Engineer: The target is a bacterial protein of the OsmC family.
Its sequence: MGTHQVLVDRPAPKGGADMGPMGGELFLAAVGGCFMSNLLAAIRARDSKISEVRTEVTGTIADSPARFEALELSIAAEGPDRDLLPHLVEIADRGCIMMNTLRGKLDVRLRIATPC
The starting design, a 76-residue minibinder: QKKEYSATIEYDKDEDKGFGYFELLLRSTDDGKERLWLFLVGYDLKTGEVLRTIPLRVKKDDIKKISAEFIAKLKQ

A model of the two together, with the target as the first chain:
């Protein structure tokens, strides 16, 4: 039986020992992970030739009170079927528990990154 | 100065060796100072077995080297 642990901490200026990522960073990872899981499932279900999939979640911090005021998900991928990505992202967004939970409470935006 | 946190998740696979991998990079910037945590997970495409690192406090310039070393271990 395996045990899975993530040590959560804070940097020293914020009163921690810098032994692991902060809760806010892990929150963004959970949002990104939920979205990525749905996106990969959509890619697989449609047998899309898409690879090197990347999901970046950026959270902007506001004061008074300290909070995330906006999240932006930036999606990139490669492969012959990359033109399907906007459709697949829409599917992933609609099926994502985190996106459905946060919509209406937080300014949550999606974009598809252009490699140029 | 602006405060931002980010989490970047990347997935890809090596079809020749039969594994996939996930990379999670956590980034925060405060007063121009950057903090990075790197998590790497390897995934055997046949068996579903998972190998992972502990979270690694890293410098930006070291990420590619660390990722390459992890991938090399998966290809053994």
């Amino acid at each position: 039986m395996g045990t899975h642990q993530v040590l959560v901490d804070r940097p020293a200026p914020k009163g921690g020992a810098d032994m692991g990522p902060m809760g806010g960073e892990l929150f963004l990872a959970a949002v990104g992970g939920c979205f990525m899981s749905n996106l990969l499932a959509a890619i697989r279900a449609r047998d899309s030739k898409i690879s090197e999939v990347r999901t970046e979640v950026t959270g902007t911090i506001a004061d008074s009170p300290a909070r995330f005021e906006a999240l932006e998900l930036s999606i990139a991928a490669e492969g012959p079927d990359r033109d399907l990505l906007p459709h697949l992202v829409e599917i992933a967004d609609r099926g994502c528990i985190m996106m459905n939970t946060l919509r209406g409470k937080l300014d949550v935006r999606l974009r598809i990154a252009t490699p140029c | 100065q602006k405060k931002e946190y980010s989490a970047t998740i990347e997935y890809d696979k090596d079809e020749d060796k039969g594994f996939g991998y996930f990379e999670l990079l956590l980034r925060s910037t405060d007063d121009g100072k950057e903090r990075l945590w790197l998590f790497l997970v390897g995934y055997d495409l046949k068996t579903g077995e998972v190998l992972r690192t502990i979270p690694l406090r890293v410098k930006k310039d070291d990420i590619k080297k660390i990722s390459a070393e992890f991938i090399a271990k998966l290809k053994q």
Where does it sit?

Analyst: Its first strand pairs with the target strand running from Val53 to Ile61, while its sheet covers the neighboring helices, from Gly24 to Leu40, and the loop around Pro21. All structures and binding effects here are model predictions, not laboratory measurements.

Engineer: The best design so far is our template, and each swap is made on the binder. What does lysine in place of Arg57 do?

Analyst: Computed binding is essentially unchanged. Either positive side chain forms a salt bridge from this loop to the target's Asp18. The template keeps arginine.

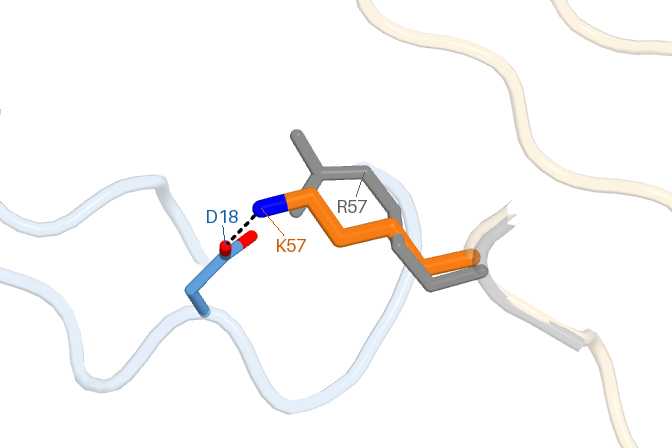
Lysine in place of Arg57 near target Asp18, with old side chains gray, new ones orange and target residues blue. These views use one predicted model apiece and draw its polar contacts as dashes; the text goes by what most predictions agree on, which may be fewer bonds.

Engineer: And aspartate in place of Glu4, with phenylalanine in place of Trp37?

Analyst: That ranks lower. On the first strand, the shorter aspartate loses the target's Thr58. On the third, the smaller ring keeps target Gly20 and Pro21 but loses Met19. Binder Lys3 also loses its backbone hydrogen bond to target Ile61. Either swap could be responsible.

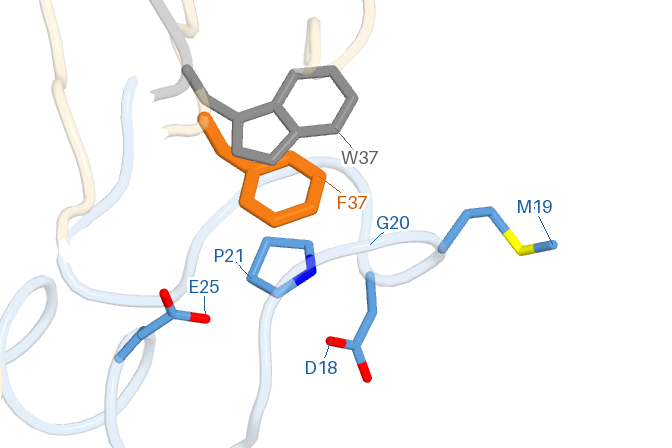
Phenylalanine in place of Trp37, with target Met19, Gly20 and Pro21.

Engineer: What about valine in place of Ile9 and phenylalanine in place of Tyr11, both on the first strand?

Analyst: The pair is predicted to bind more weakly. Valine still meets the target's Gly32 and Met36, phenylalanine still meets its Leu40, and both keep their backbone pairing, so the contacts leave the drop unexplained.

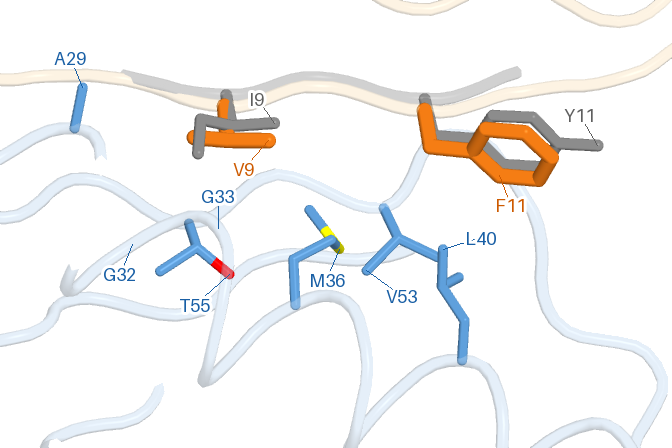
Valine in place of Ile9 and phenylalanine in place of Tyr11, with target Gly32, Met36 and Leu40.

Engineer: Suppose this round has only glutamine in place of Glu4.

Analyst: Computed binding goes up. Glutamine has glutamate's reach and still lies against the target's Thr58, but adds a hydrogen bond to its Thr60. The neutral amide can donate as well as accept, which probably suits these threonines. This becomes the template.

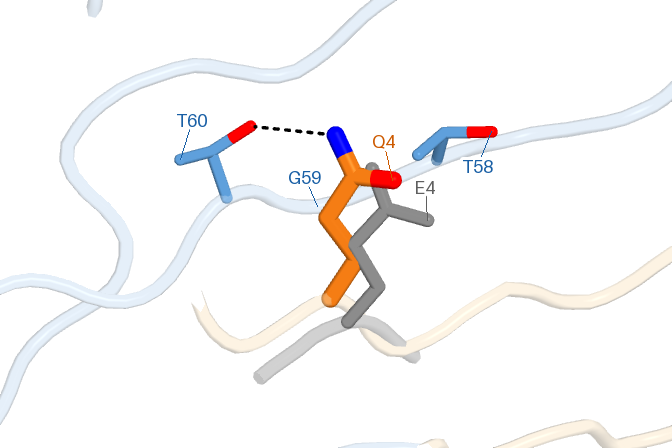
Glutamine in place of Glu4, with target Thr58 and Thr60.

Engineer: How does valine in place of Tyr5 fare, alongside threonine in place of Phe22?

Analyst: It scores below the template. Tyrosine spans the target's Pro21, Gly24, Glu25, Ile61 and Phe68, whereas valine reaches only Glu25 and Leu28. Position 22 has no consistent contact before or after, so the missing ring at position 5 is the likelier cause.

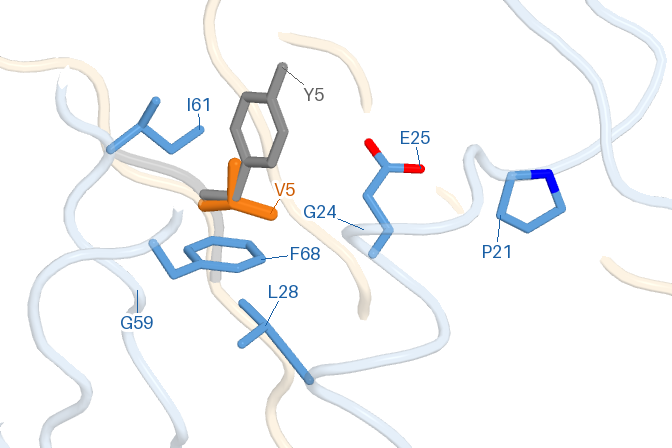
Valine in place of Tyr5, with target Gly24, Glu25, Leu28 and Phe68.

Engineer: And isoleucine in place of Ala7, plus asparagine in place of Asp12?

Analyst: Computed binding goes down sharply. Alanine sits against Leu28 and Ala29 of the target's helix. Isoleucine keeps those and also presses on Val57, which may mean crowding. Asparagine removes a like-charge pairing with target Glu52, but loses the hydrogen bond to its backbone.

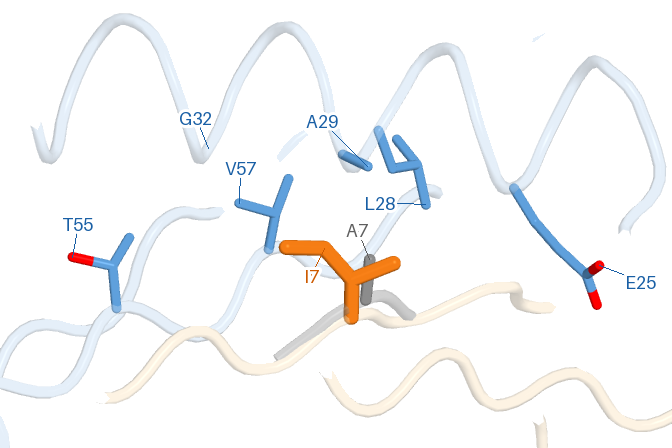
Isoleucine in place of Ala7, with target Leu28, Ala29 and Val57.

Engineer: What happens with arginine in place of Lys3 and tryptophan in place of Tyr5?

Analyst: Together they are predicted to stabilize the complex. The loop arginine keeps lysine's contacts with target Ile61 and adds a salt bridge to Asp63. Tryptophan lays a broader ring over the target's Gly24, Glu25, Ile61 and Phe68, trading Pro21 for Met22. Either could help, and both enter the template.

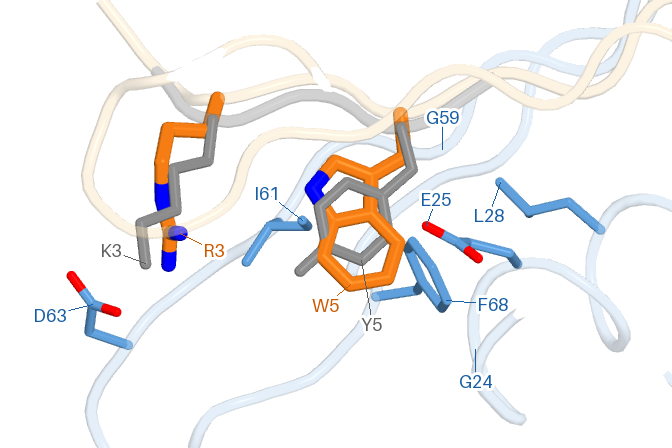
Arginine in place of Lys3 and tryptophan in place of Tyr5, with target Gly24, Ile61, Asp63 and Phe68.

Engineer: Take phenylalanine in place of Glu10, with methionine in place of Phe39.

Analyst: That ranks higher, and both carry forward. Glutamate only grazes the target, while phenylalanine rests on its Glu52 and Arg54, plausibly covering their carbon stretches and removing a negative charge near Glu52. On the third strand, methionine gives up contacts with target Val6 and Pro21, though binder Pro55 now reaches Pro21. The swaps' separate shares are unknown.

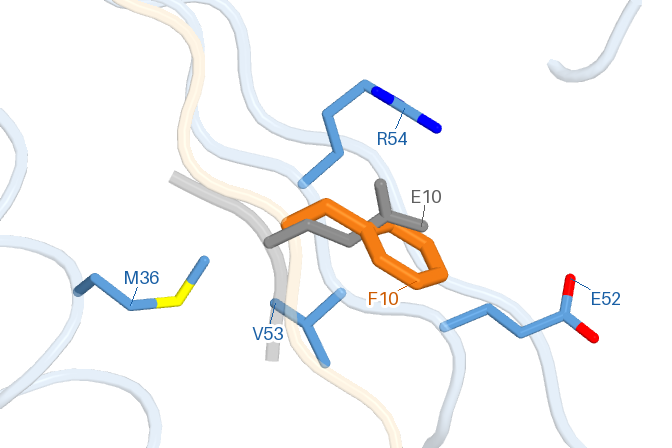
Phenylalanine in place of Glu10, with target Glu52 and Arg54.

Engineer: How about lysine in place of Arg3 and arginine in place of Ala7?

Analyst: The design scores far below the template, and its placement is too uncertain to read contacts from. Lysine is compatible with this site in earlier templates, so I suspect the long, charged arginine cannot fit where alanine meets the target's helix.

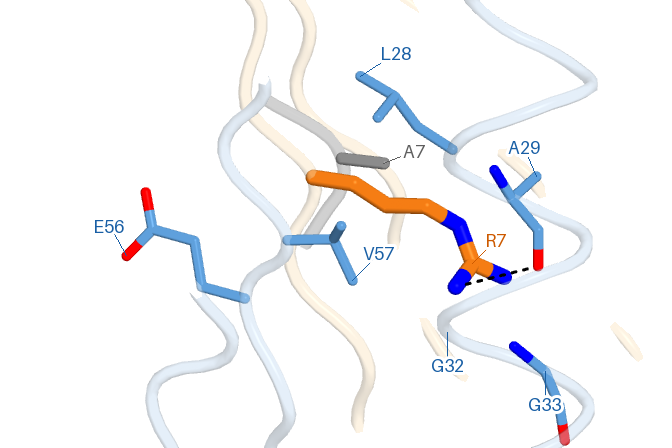
Arginine in place of Ala7, with target Leu28, Ala29 and Val57.

Engineer: And phenylalanine in place of Tyr11, with glutamine in place of Ser28?

Analyst: They are predicted to destabilize the complex. Phenylalanine keeps tyrosine's contacts, but on the second strand, the longer glutamine loses serine's hydrogen bond to target Glu25. Binder Lys2 also loses its salt bridge to target Glu69, and binder Arg35 its bond to target Gly20's backbone. Both designs lacking the Tyr11 hydroxyl rank lower, though neither isolates it.

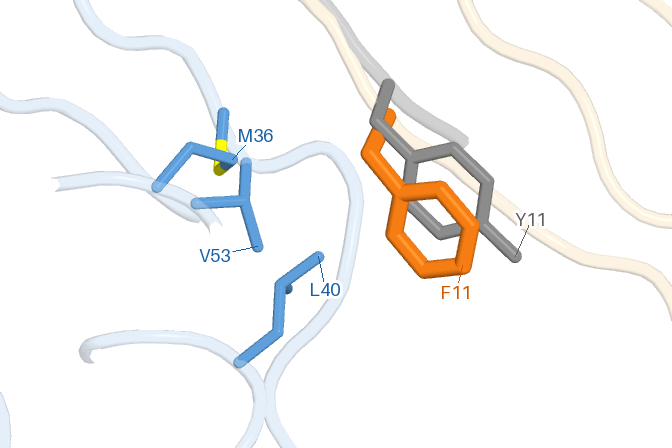
Phenylalanine in place of Tyr11, with target Met36, Leu40 and Val53.

Engineer: What does isoleucine in place of Leu26 do on the second strand?

Analyst: It is predicted to bind much more weakly. Both isomers touch the target's Pro21 and Glu25, but binder Arg35 loses target Gly20 and Met22, and binder Lys2 loses target Glu69. Branching closer to the backbone may shift how the sheet settles.

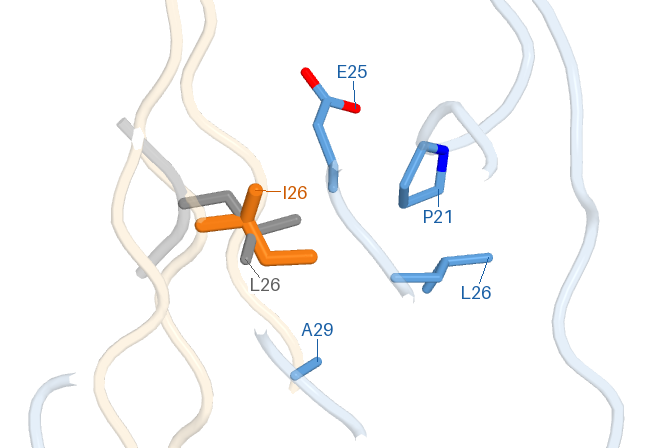
Isoleucine in place of binder Leu26, with target Pro21, Glu25 and Ala29.

Engineer: And methionine in place of Tyr43, on the third strand?

Analyst: It ranks about level. Neither side chain makes lasting contact with the target, and the template stays.

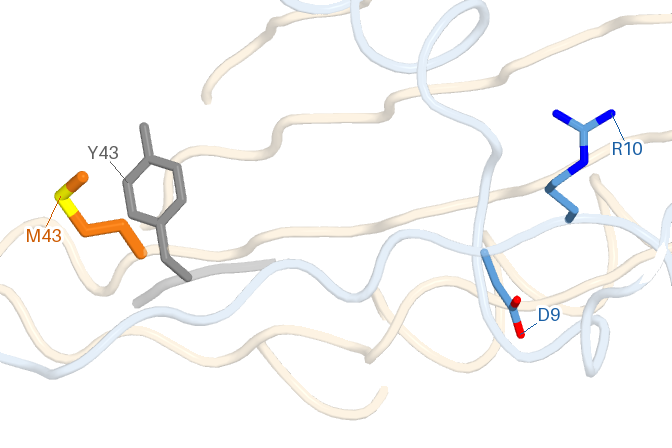
Methionine in place of Tyr43, with target Asp9 and Arg10.

Engineer: What of glutamate in place of Phe22, with glutamine in place of Tyr43?

Analyst: Computed binding hardly moves, so neither is kept. Position 22, on the second strand, loses its contact with target Leu40, which seems dispensable. Position 43 still holds on to nothing.

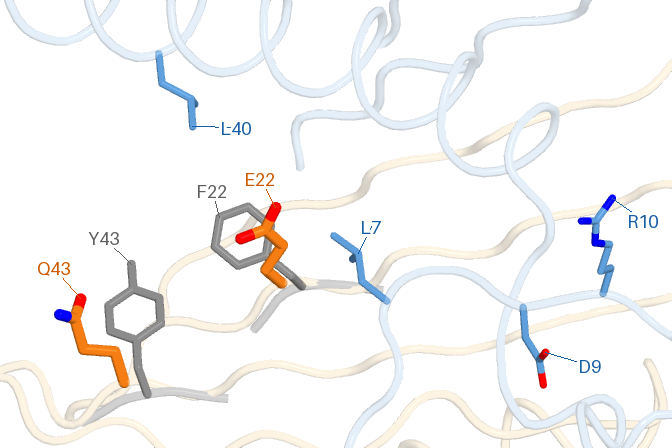
Glutamate in place of Phe22 and glutamine in place of Tyr43, with target Asp9, Arg10 and Leu40.

Engineer: Consider asparagine in place of Ala7 and alanine in place of Thr8.

Analyst: That ranks far lower. Asparagine gains a hydrogen bond to the backbone of target Leu28, while position 8 loses target Arg54. Nonpolar, charged and polar replacements for Ala7 all accompany large drops, which points to size, although each comes with a second swap.

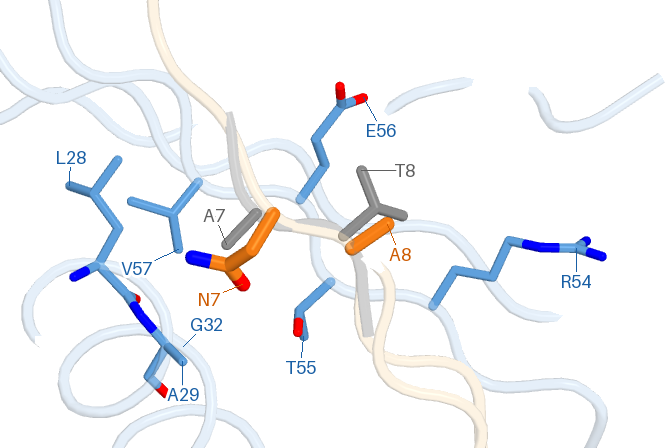
Asparagine in place of Ala7 and alanine in place of Thr8, with target Leu28, Arg54 and Glu56.

Engineer: And serine in place of Thr8, with phenylalanine in place of Leu45?

Analyst: It scores on a par with the template, which stays. Serine keeps the target's Glu56 and exchanges packing against Arg54 for a hydrogen bond, perhaps an even trade. Loop position 45 makes no regular contact either way.

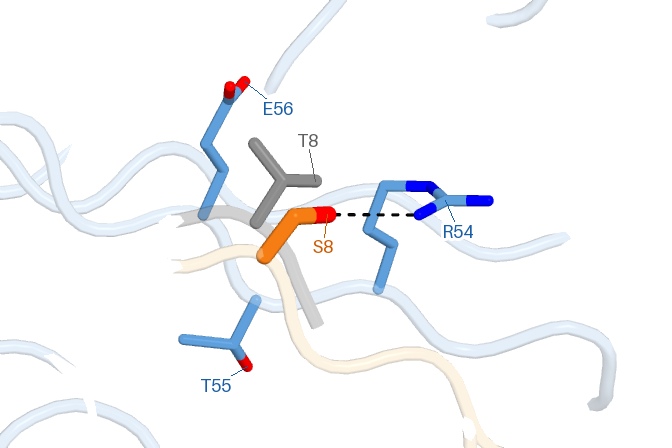
Serine in place of Thr8, with target Arg54 and Glu56.

Engineer: How does a round with tryptophan in place of Phe22 and asparagine in place of Pro55 go?

Analyst: Computed binding holds steady, and the template is unchanged. Tryptophan touches target Met36 as well as Leu40, while the loop asparagine loses target Pro21. The effects may cancel, or both may be small.

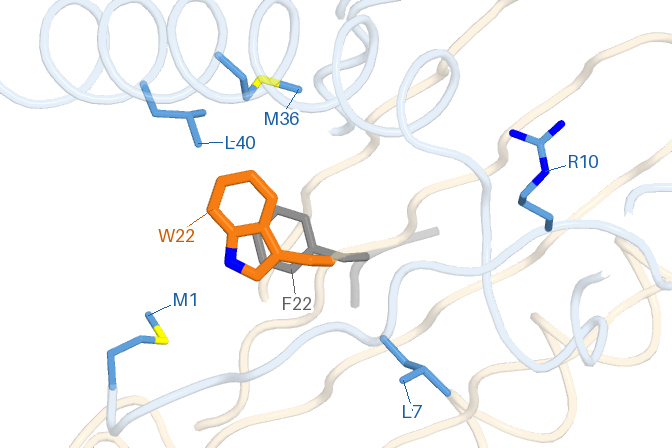
Tryptophan in place of Phe22, with target Met36 and Leu40.

Engineer: Which design comes out best overall?

Analyst: The one carrying Arg3, Gln4, Trp5, Phe10 and Met39. It ranks far above the start, with a confidently predicted interface.
Its sequence: QKRQWSATIFYDKDEDKGFGYFELLLRSTDDGKERLWLMLVGYDLKTGEVLRTIPLRVKKDDIKKISAEFIAKLKQ

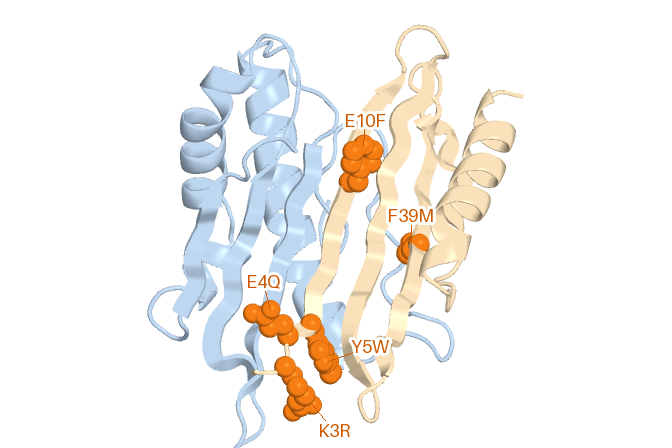
The final complex, target pale blue and binder pale orange, with side chains that differ from the start as orange spheres.

Engineer: So what does this target want from a binder?

Analyst: The predictions favor backbone pairing through binder positions 3, 5, 7, 9 and 11. Facing the target's helices, they favor a large aromatic at 5, tiny alanine at 7, and retaining Ile9 and Tyr11. Along the target's strand and the loop beyond, they favor arginine at 3 for its Asp63, glutamine at 4 for its threonines, and phenylalanine at 10 over its Glu52 and Arg54. Binder Leu26, Ser28, Arg35 and Trp37 cover the target's Gly20 to Glu25 region, while positions 22, 43 and 45 look tolerant.

They disfavor isoleucine at 26 and, judging from paired swaps, anything bulkier at 7, smaller side chains at 4, 5 or 37, and glutamine at 28. An added contact alone is no guarantee of tighter predicted binding, since the side chain also has to fit.